The target is signal peptidase I from Amycolatopsis.

Target sequence: MKILALLASAASGLLVLRWAKRRWAVIAVTGSSMTPTFHEGDRILARQRPQAIAVGDVVVLENPGSGPLPVRWTVKRVVAVGGDTVPEEAAGRVAAGAVVPPRHLVVLGDNRALSADSRHHGYFPEDRVFGLALRRLG

Starting minibinder sequence: GIRAEMRRTVAEARRAAAAGRPLAIRVILPDENAIVDLLYSTEFNEIYLTLTKNGKKSLPIGFPPSAADAEVERVFDELEAAV

Predicted structure:
């Protein structure tokens, strides 16, 4: 009985660890587009495969066209989701006042001046979202 | 002029790229009623140029810092044609 309880506890711990590894990732921030929120080299905890994305969320995006190297991650803040109106501050490749298509995002870096984002690239499909950034790790 | 300022900002962006640093420049040209905006993003390794003239703003055009001078001159042509 006690040996079975110990084995069940260890197995539960391993299942929790595996579940956590599938749901969570640690991402190194590159660039300065999210200052002062995040700085180059910060590590952030991200929740993978988010069920819903809302305005104000910080998302980790796959960077398409990063060349022959592995996928490069970028971190941006969601300012509009599908069905929303594009805010004036995000105007550029997306038109201010336009309605965001379903399952697309408008994103900006918190460092507006040094961020390349939806103003330069247009809408981001939600399927390029790797995860939601939750917090900076120490 | 506008073209000379666009060239100057691209030269600055190429230096910033070589140093691995981002760069944002706004050049205001009152005599020509124009604004040149440049962004170099380390995240994408891309230069983005925007020209505003007489209140008409172009879309930003992106190109890598390694783009040939002839390609960059064609970007300048496209920006000037858009305004």
């Amino acid at each position: 009985m006690k040996i079975l309880a110990l084995l069940a506890s260890a197995a539960s711990g391993l299942l929790v660890l595996r579940w956590a590894k599938r749901r969570w990732a640690v991402i190194a921030v590159t660039g300065s587009s999210m200052t002062p929120t995040f700085h180059e080299g910060d590590r952030i905890l991200a929740r993978q495969r988010p069920q819903a994305i809302a305005v104000g969320d910080v998302v980790v995006l796959e960077n398409p066209g990063s060349g022959p190297l592995p996928v490069r991650w970028t971190v941006k803040r969601v300012v509009a989701v599908g069905g929303d109106t594009v805010p004036e501050e995000a105007a550029g490749r997306v038109a201010a006042g336009a309605v965001v298509p379903p399952r697309h995002l408008v994103v900006l870096g918190d460092n507006r001046a040094l961020s390349a984002d939806s103003r330069h690239h247009g809408y981001f499909p939600e399927d390029r979202v790797f995860g939601l950034a939750l917090r900076r790790l120490g | 002029g506008i073209r000379a300022e666009m060239r100057r900002t691209v030269a600055e962006a190429r230096r910033a790229a070589a140093a691995g640093r981002p760069l944002a420049i706004r050049v205001i040209l009152p005599d020509e009623n124009a604004i040149v905006d440049l962004l170099y993003s380390t995240e994408f390794n891309e230069i983005y140029l925007t020209l505003t003239k007489n209140g008409k703003k172009s879309l930003p055009i992106g190109f890598p810092p390694s783009a040939a001078d002839a390609e960059v001159e064609r970007v300048f042509d496209e920006l000037e044609a858009a305004v």

All structures and effects on binding are computed predictions, presumably reasonable but not measured.

## Variant 1

Carrying Ile28Val and Ala68Ser, the binder is predicted to bind better than the starting design. Neither position, in the first strand and a loop respectively, keeps contact with the target before or after, so contacts do not explain the gain. Both swaps enter the parent sequence, the best design so far.

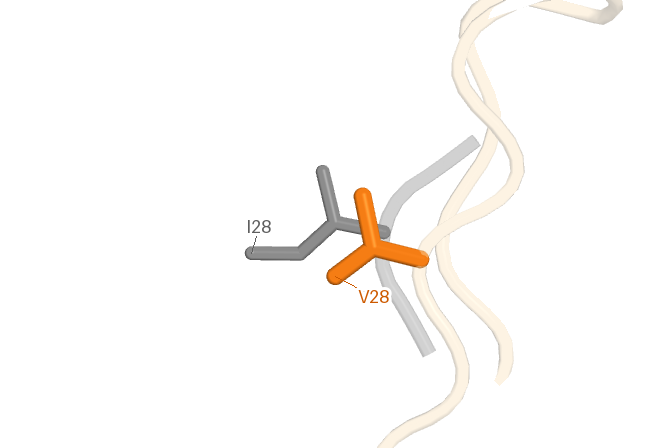
Ile28Val is shown with the old side chain gray and the new one orange; target residues, otherwise blue, are too distant to appear. Each close-up shows one of several predicted models, with close polar atoms joined by dashes; the text goes by what most predictions agree on, which may be fewer bonds.

## Variant 2

The predicted affinity conferred by Glu43Lys, Tyr48His and Ile61Asp falls far below that of the parent sequence. In the parent, loop residue Glu43 forms a salt bridge with target Lys76 and hydrogen bonds with target Ser33 and Thr74. On the binder's strands, Tyr48 rests against target Ala116, His120 and His121, while Ile61 grazes target Arg93. The variant cannot be placed reliably. Charge reversal beside target Lys76 is a plausible cause, though no swap is isolated.

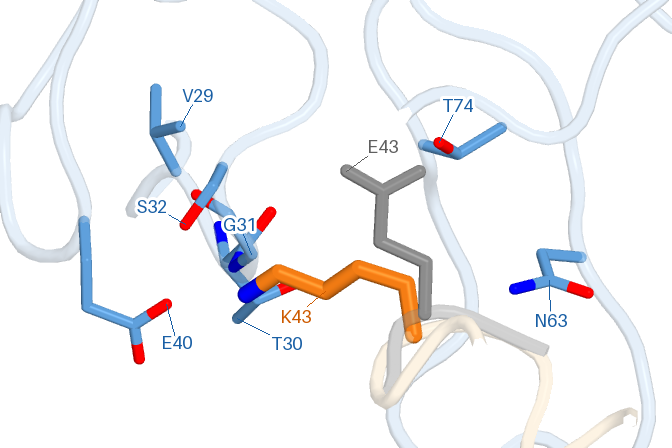
Glu43Lys is overlaid on the parent's pose, near target Gly31, Ser32, Asn63 and Thr74.

## Variant 3

Phe44Asn appears to hurt predicted binding severely. The binder's loop phenylalanine lies against target Asn63, Thr74, Ala116 and His121, whereas asparagine only meets target Gly65 and hydrogen-bonds to His121. A small polar group probably cannot replace the surface covered by the ring.

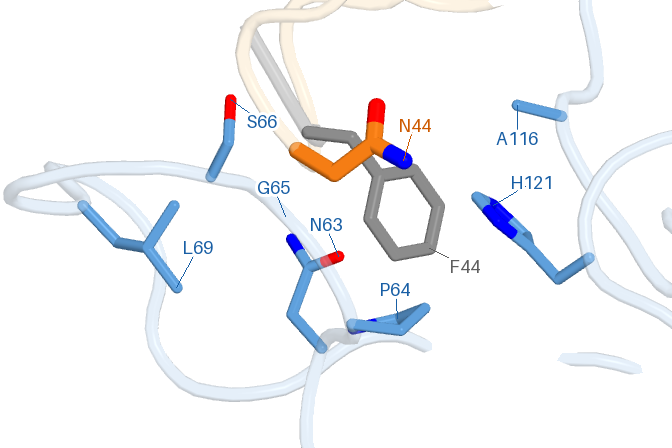
Phe44Asn is shown with target Asn63, Gly65, Ala116 and His121.

## Variant 4

With Met6Gln, the binder is expected to bind better than the parent sequence. Neither side chain at this first-helix position engages the target. Elsewhere, binder Thr42 gains a backbone hydrogen bond to target Arg72 and binder Pro60 settles against target Arg93, so any benefit is presumably indirect. The swap is kept.

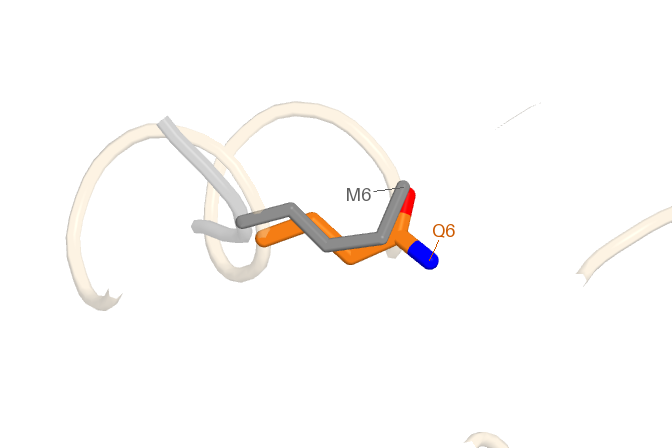
Met6Gln is shown with no target residue in range.

## Variant 5

The computed affinity with Ala4Arg roughly equals that of the parent sequence. This first-helix position has no lasting target contact in either form. Binder Thr42 loses its bond to target Arg72, which suggests that the bond matters little. The swap is not kept.

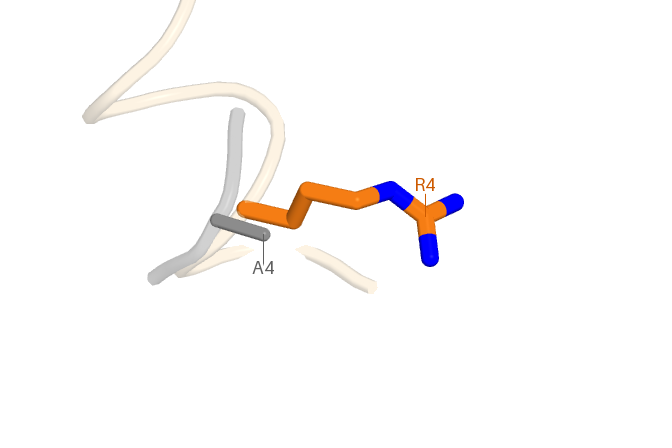
Ala4Arg is shown with no target residue nearby.

## Variant 6

Glu43Ala with Tyr48Phe seems to weaken modelled binding greatly. Alanine gives up the salt bridge to target Lys76 and the hydrogen bonds to target Ser33. Phenylalanine preserves tyrosine's packing but, lacking the hydroxyl, loses the hydrogen bond to target His121. Binder Thr42, Phe44 and Pro60 also shed contacts. The missing polar interactions probably account for the drop, but the two swaps cannot be separated.

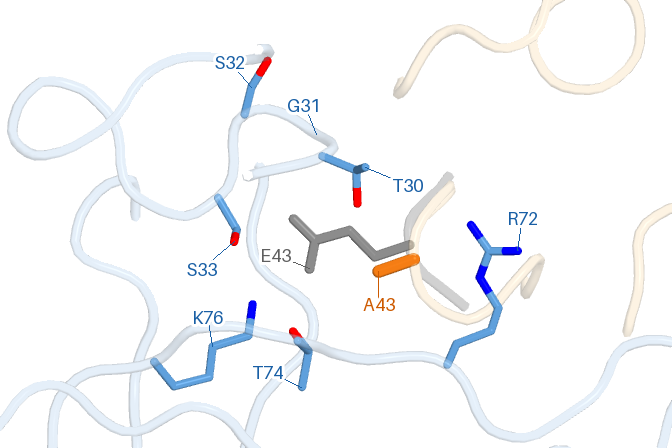
Glu43Ala is shown with target Gly31, Ser33, Arg72, Thr74 and Lys76.

## Variant 7

Carrying Phe44Trp, Glu46Arg and Ser66Asp, the binder is predicted to bind better than the parent sequence. Tryptophan retains target Asn63, Ala116 and His121, exchanges target Thr74 for Phe124, and adds a hydrogen bond to the backbone of target Ala116. Binder positions 46, in a strand, and 66, in a loop, stay off the interface, and binder Thr42 loses its bond to target Arg72. The larger ring with its NH donor is the likeliest contributor, although it is not tested alone. All three swaps are carried forward.

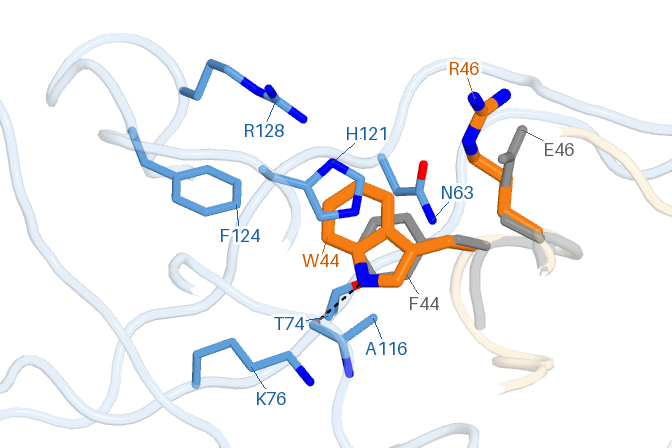
Phe44Trp and Glu46Arg are shown with target Asn63, Ala116, His121 and Phe124.

## Variant 8

The affinity predicted for Glu43His trails that of the parent sequence by a wide margin. Histidine hydrogen-bonds to target Asn63 and lies along target Arg72, Trp73 and Thr74, but the bonds to target Ser32, Ser33 and Lys76 disappear. The new packing apparently cannot compensate for a carboxylate that both accepts hydrogen bonds and pairs with a positive charge.

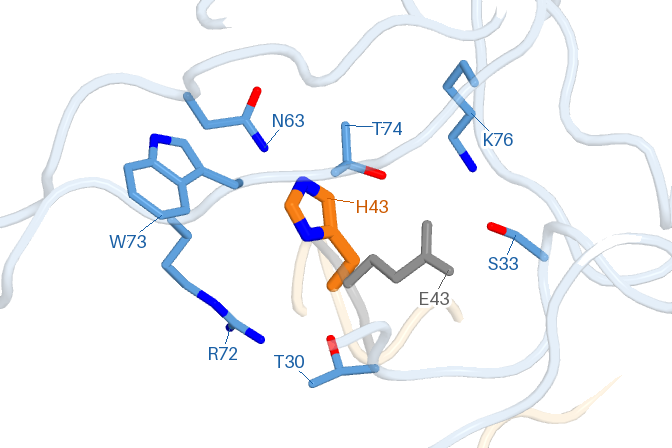
Glu43His is shown with target Ser33, Asn63, Arg72, Trp73, Thr74 and Lys76.

## Variant 9

Together, Glu43Tyr, Tyr48Ser and Ile61Gln look highly damaging to predicted binding. No dependable bound arrangement emerges, so the new contacts are unknown. The binder lacks both the charge that pairs with target Lys76 and the ring that covers target His120 and His121, and either loss could contribute.

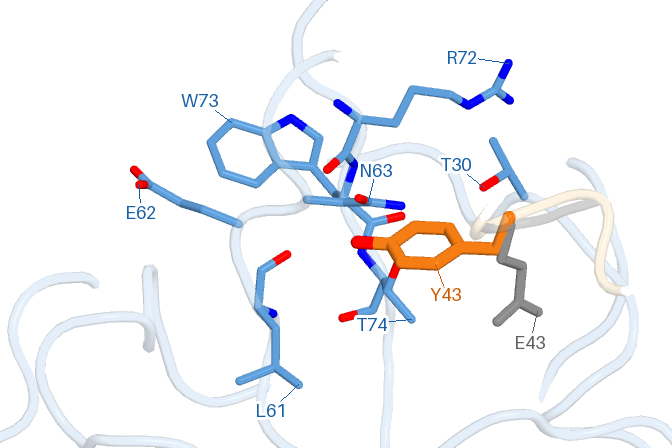
Glu43Tyr is overlaid on the parent's pose, near target Asn63, Arg72, Trp73 and Thr74.

## Variant 10

With Asn45Asp and Tyr48Met, the binder is expected to bind far worse than the parent sequence. Both lie in the third strand, where position 45 holds no target contact before or after. Methionine reaches only target His120, losing Ala116 and both the packing and hydrogen bond with His121. A flexible chain seems a poor substitute for the phenol ring, though the added negative charge may also matter.

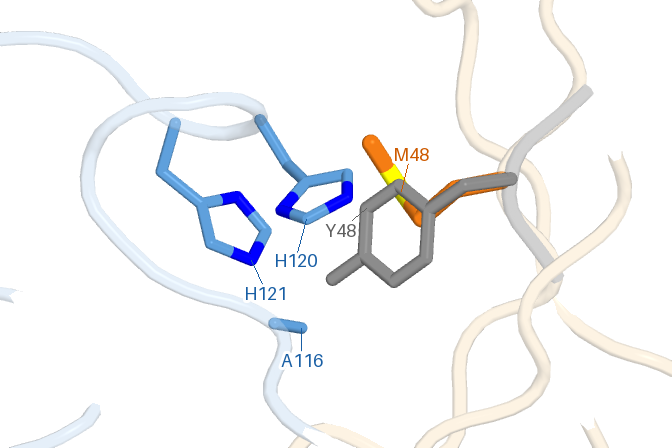
Tyr48Met is shown with target Ala116, His120 and His121.

## Variant 11

The modelled affinity conferred by Leu39Phe and Glu43Leu is far below that of the parent sequence. In the parent's second strand, Leu39 fits against target Leu114, Ala116 and His120. The variant's placement is uncertain. Removing the binder's carboxylate at 43 could suffice, as variant 8 suggests, so the effect of the bulkier ring at 39 is unresolved.

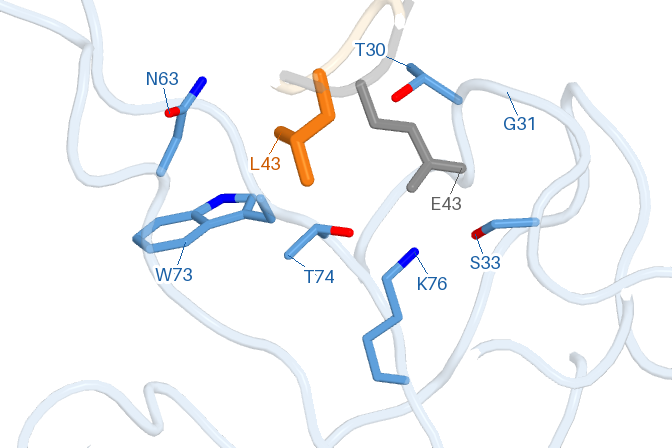
Glu43Leu is shown with target Gly31, Ser33, Asn63, Thr74 and Lys76.

## Variant 12

Trp44Phe, Pro60Ala and Ala81Arg appear to reduce predicted binding sharply, and yield no trustworthy complex. In the parent, loop residue Pro60 touches target His120 and makes a backbone hydrogen bond to target Arg93, while Ala81, in the second helix, is off the interface. Earlier parents accommodate Phe44, so that reversion alone is unlikely to explain the result.

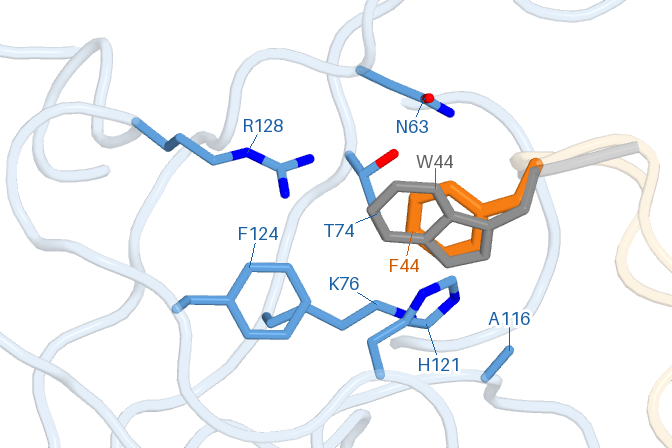
Trp44Phe is overlaid on the parent's pose, near target Asn63, Ala116, His121 and Phe124.

## Variant 13

Carrying Pro60Gln, the binder is predicted to bind much worse than the parent sequence. Glutamine still touches target His120, but bonds to the backbone of target Arg119 instead of to Arg93. Despite some new contacts elsewhere, binder Leu59 leaves target Arg93, and binder Glu43 loses target Gly31 and the Ser33 backbone. Proline's rigidity may hold the loop in a shape that seats the wider interface.

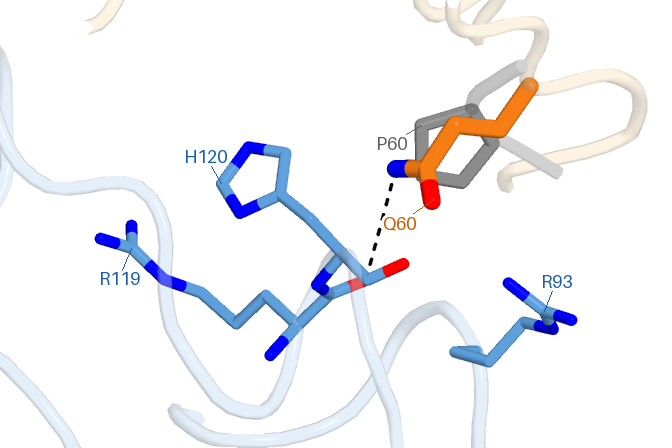
Pro60Gln is shown with target Arg93, Arg119 and His120.

## Variant 14

The computed affinity with Trp44Lys falls far short of that of the parent sequence, and the binding mode is unresolved. Lysine offers no broad ring to lay against target Ala116, His121 and Phe124. As with asparagine in variant 3, the result suggests a need for an aromatic side chain here.

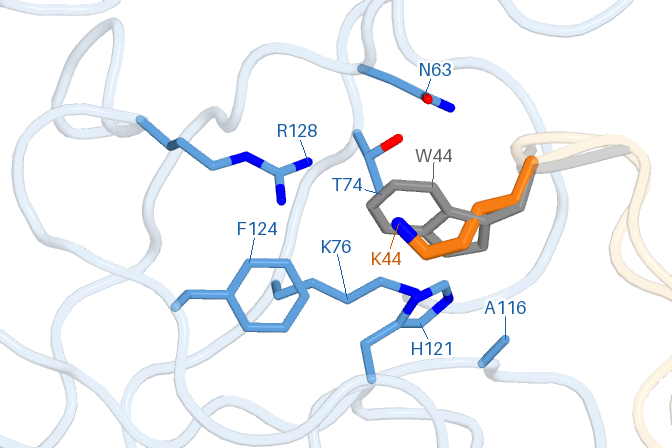
Trp44Lys is overlaid on the parent's pose, near target Lys76, Ala116, His121 and Phe124.

## Variant 15

Leu23Gly with Tyr48Lys seems to impair modelled binding severely, leaving no reliable placement. In the parent, first-strand Leu23 only brushes target Leu114. Glycine may loosen that strand, while lysine removes the ring facing target His120 and His121. Either could be responsible.

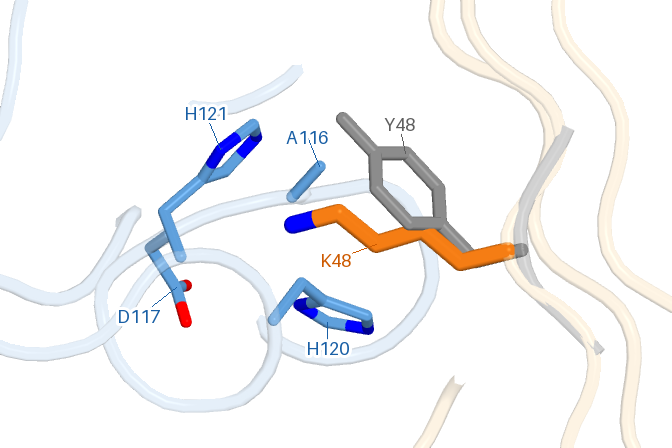
Tyr48Lys is overlaid on the parent's pose, near target Ala116, Asp117, His120 and His121.

## Variant 16

With Trp44Phe, Ser58Thr and Gly62Pro, the binder is expected to bind worse than the parent sequence. Phenylalanine regains target Thr74 but loses target Phe124, Asn63 and the bond to the Ala116 backbone. Binder loop position 58 remains out of contact, and the fourth-strand proline just reaches target Arg93. The decline fits a preference for tryptophan, although proline could also distort the strand.

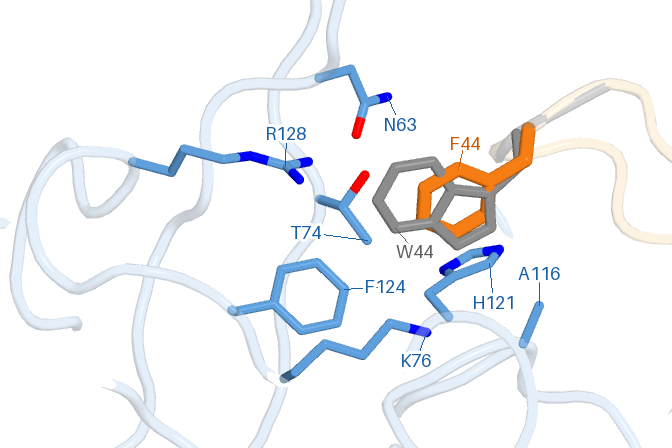
Trp44Phe is shown with target Asn63, Thr74, Ala116, His121 and Phe124.

## Final design and target preferences

Variant 7 is the best design and is predicted to bind far better than the start. It carries Met6Gln, Ile28Val, Phe44Trp, Glu46Arg, Ser66Asp and Ala68Ser.

Final sequence: GIRAEQRRTVAEARRAAAAGRPLAIRVVLPDENAIVDLLYSTEWNRIYLTLTKNGKKSLPIGFPPDASDAEVERVFDELEAAV

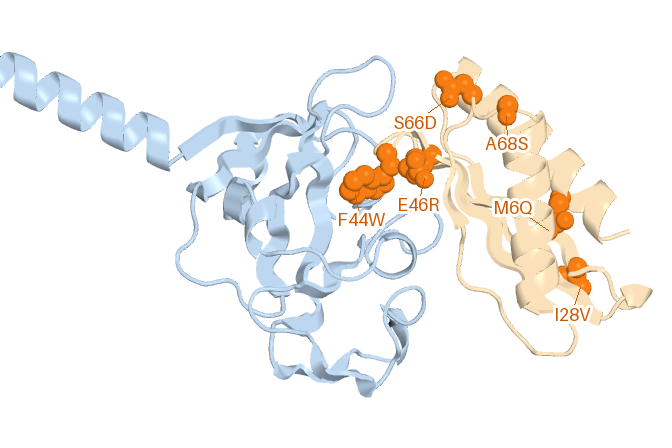
The final complex shows the target in pale blue, the binder in pale orange and the changed side chains as orange spheres.

The predictions favor a glutamate at binder position 43, pairing with target Lys76 and hydrogen-bonding to the target's Ser32–Ser33 loop. They favor an aromatic at 44, apparently best as tryptophan, against target Ala116, His121 and Phe124, and a tyrosine at 48 that covers target His120 and His121 and bonds to the latter. Proline at 60 suits the loop beside target Arg93. Binder Pro22 and Leu39 add packing on target Leu114, as binder Leu59 does on target Arg93, but none of these is tested alone.

The swaps to avoid are those that remove the charge at 43, the ring at 44 or 48, or the proline at 60, although position 48 is only varied alongside others. Swaps away from the interface can also improve predicted binding, for reasons that the contacts leave open.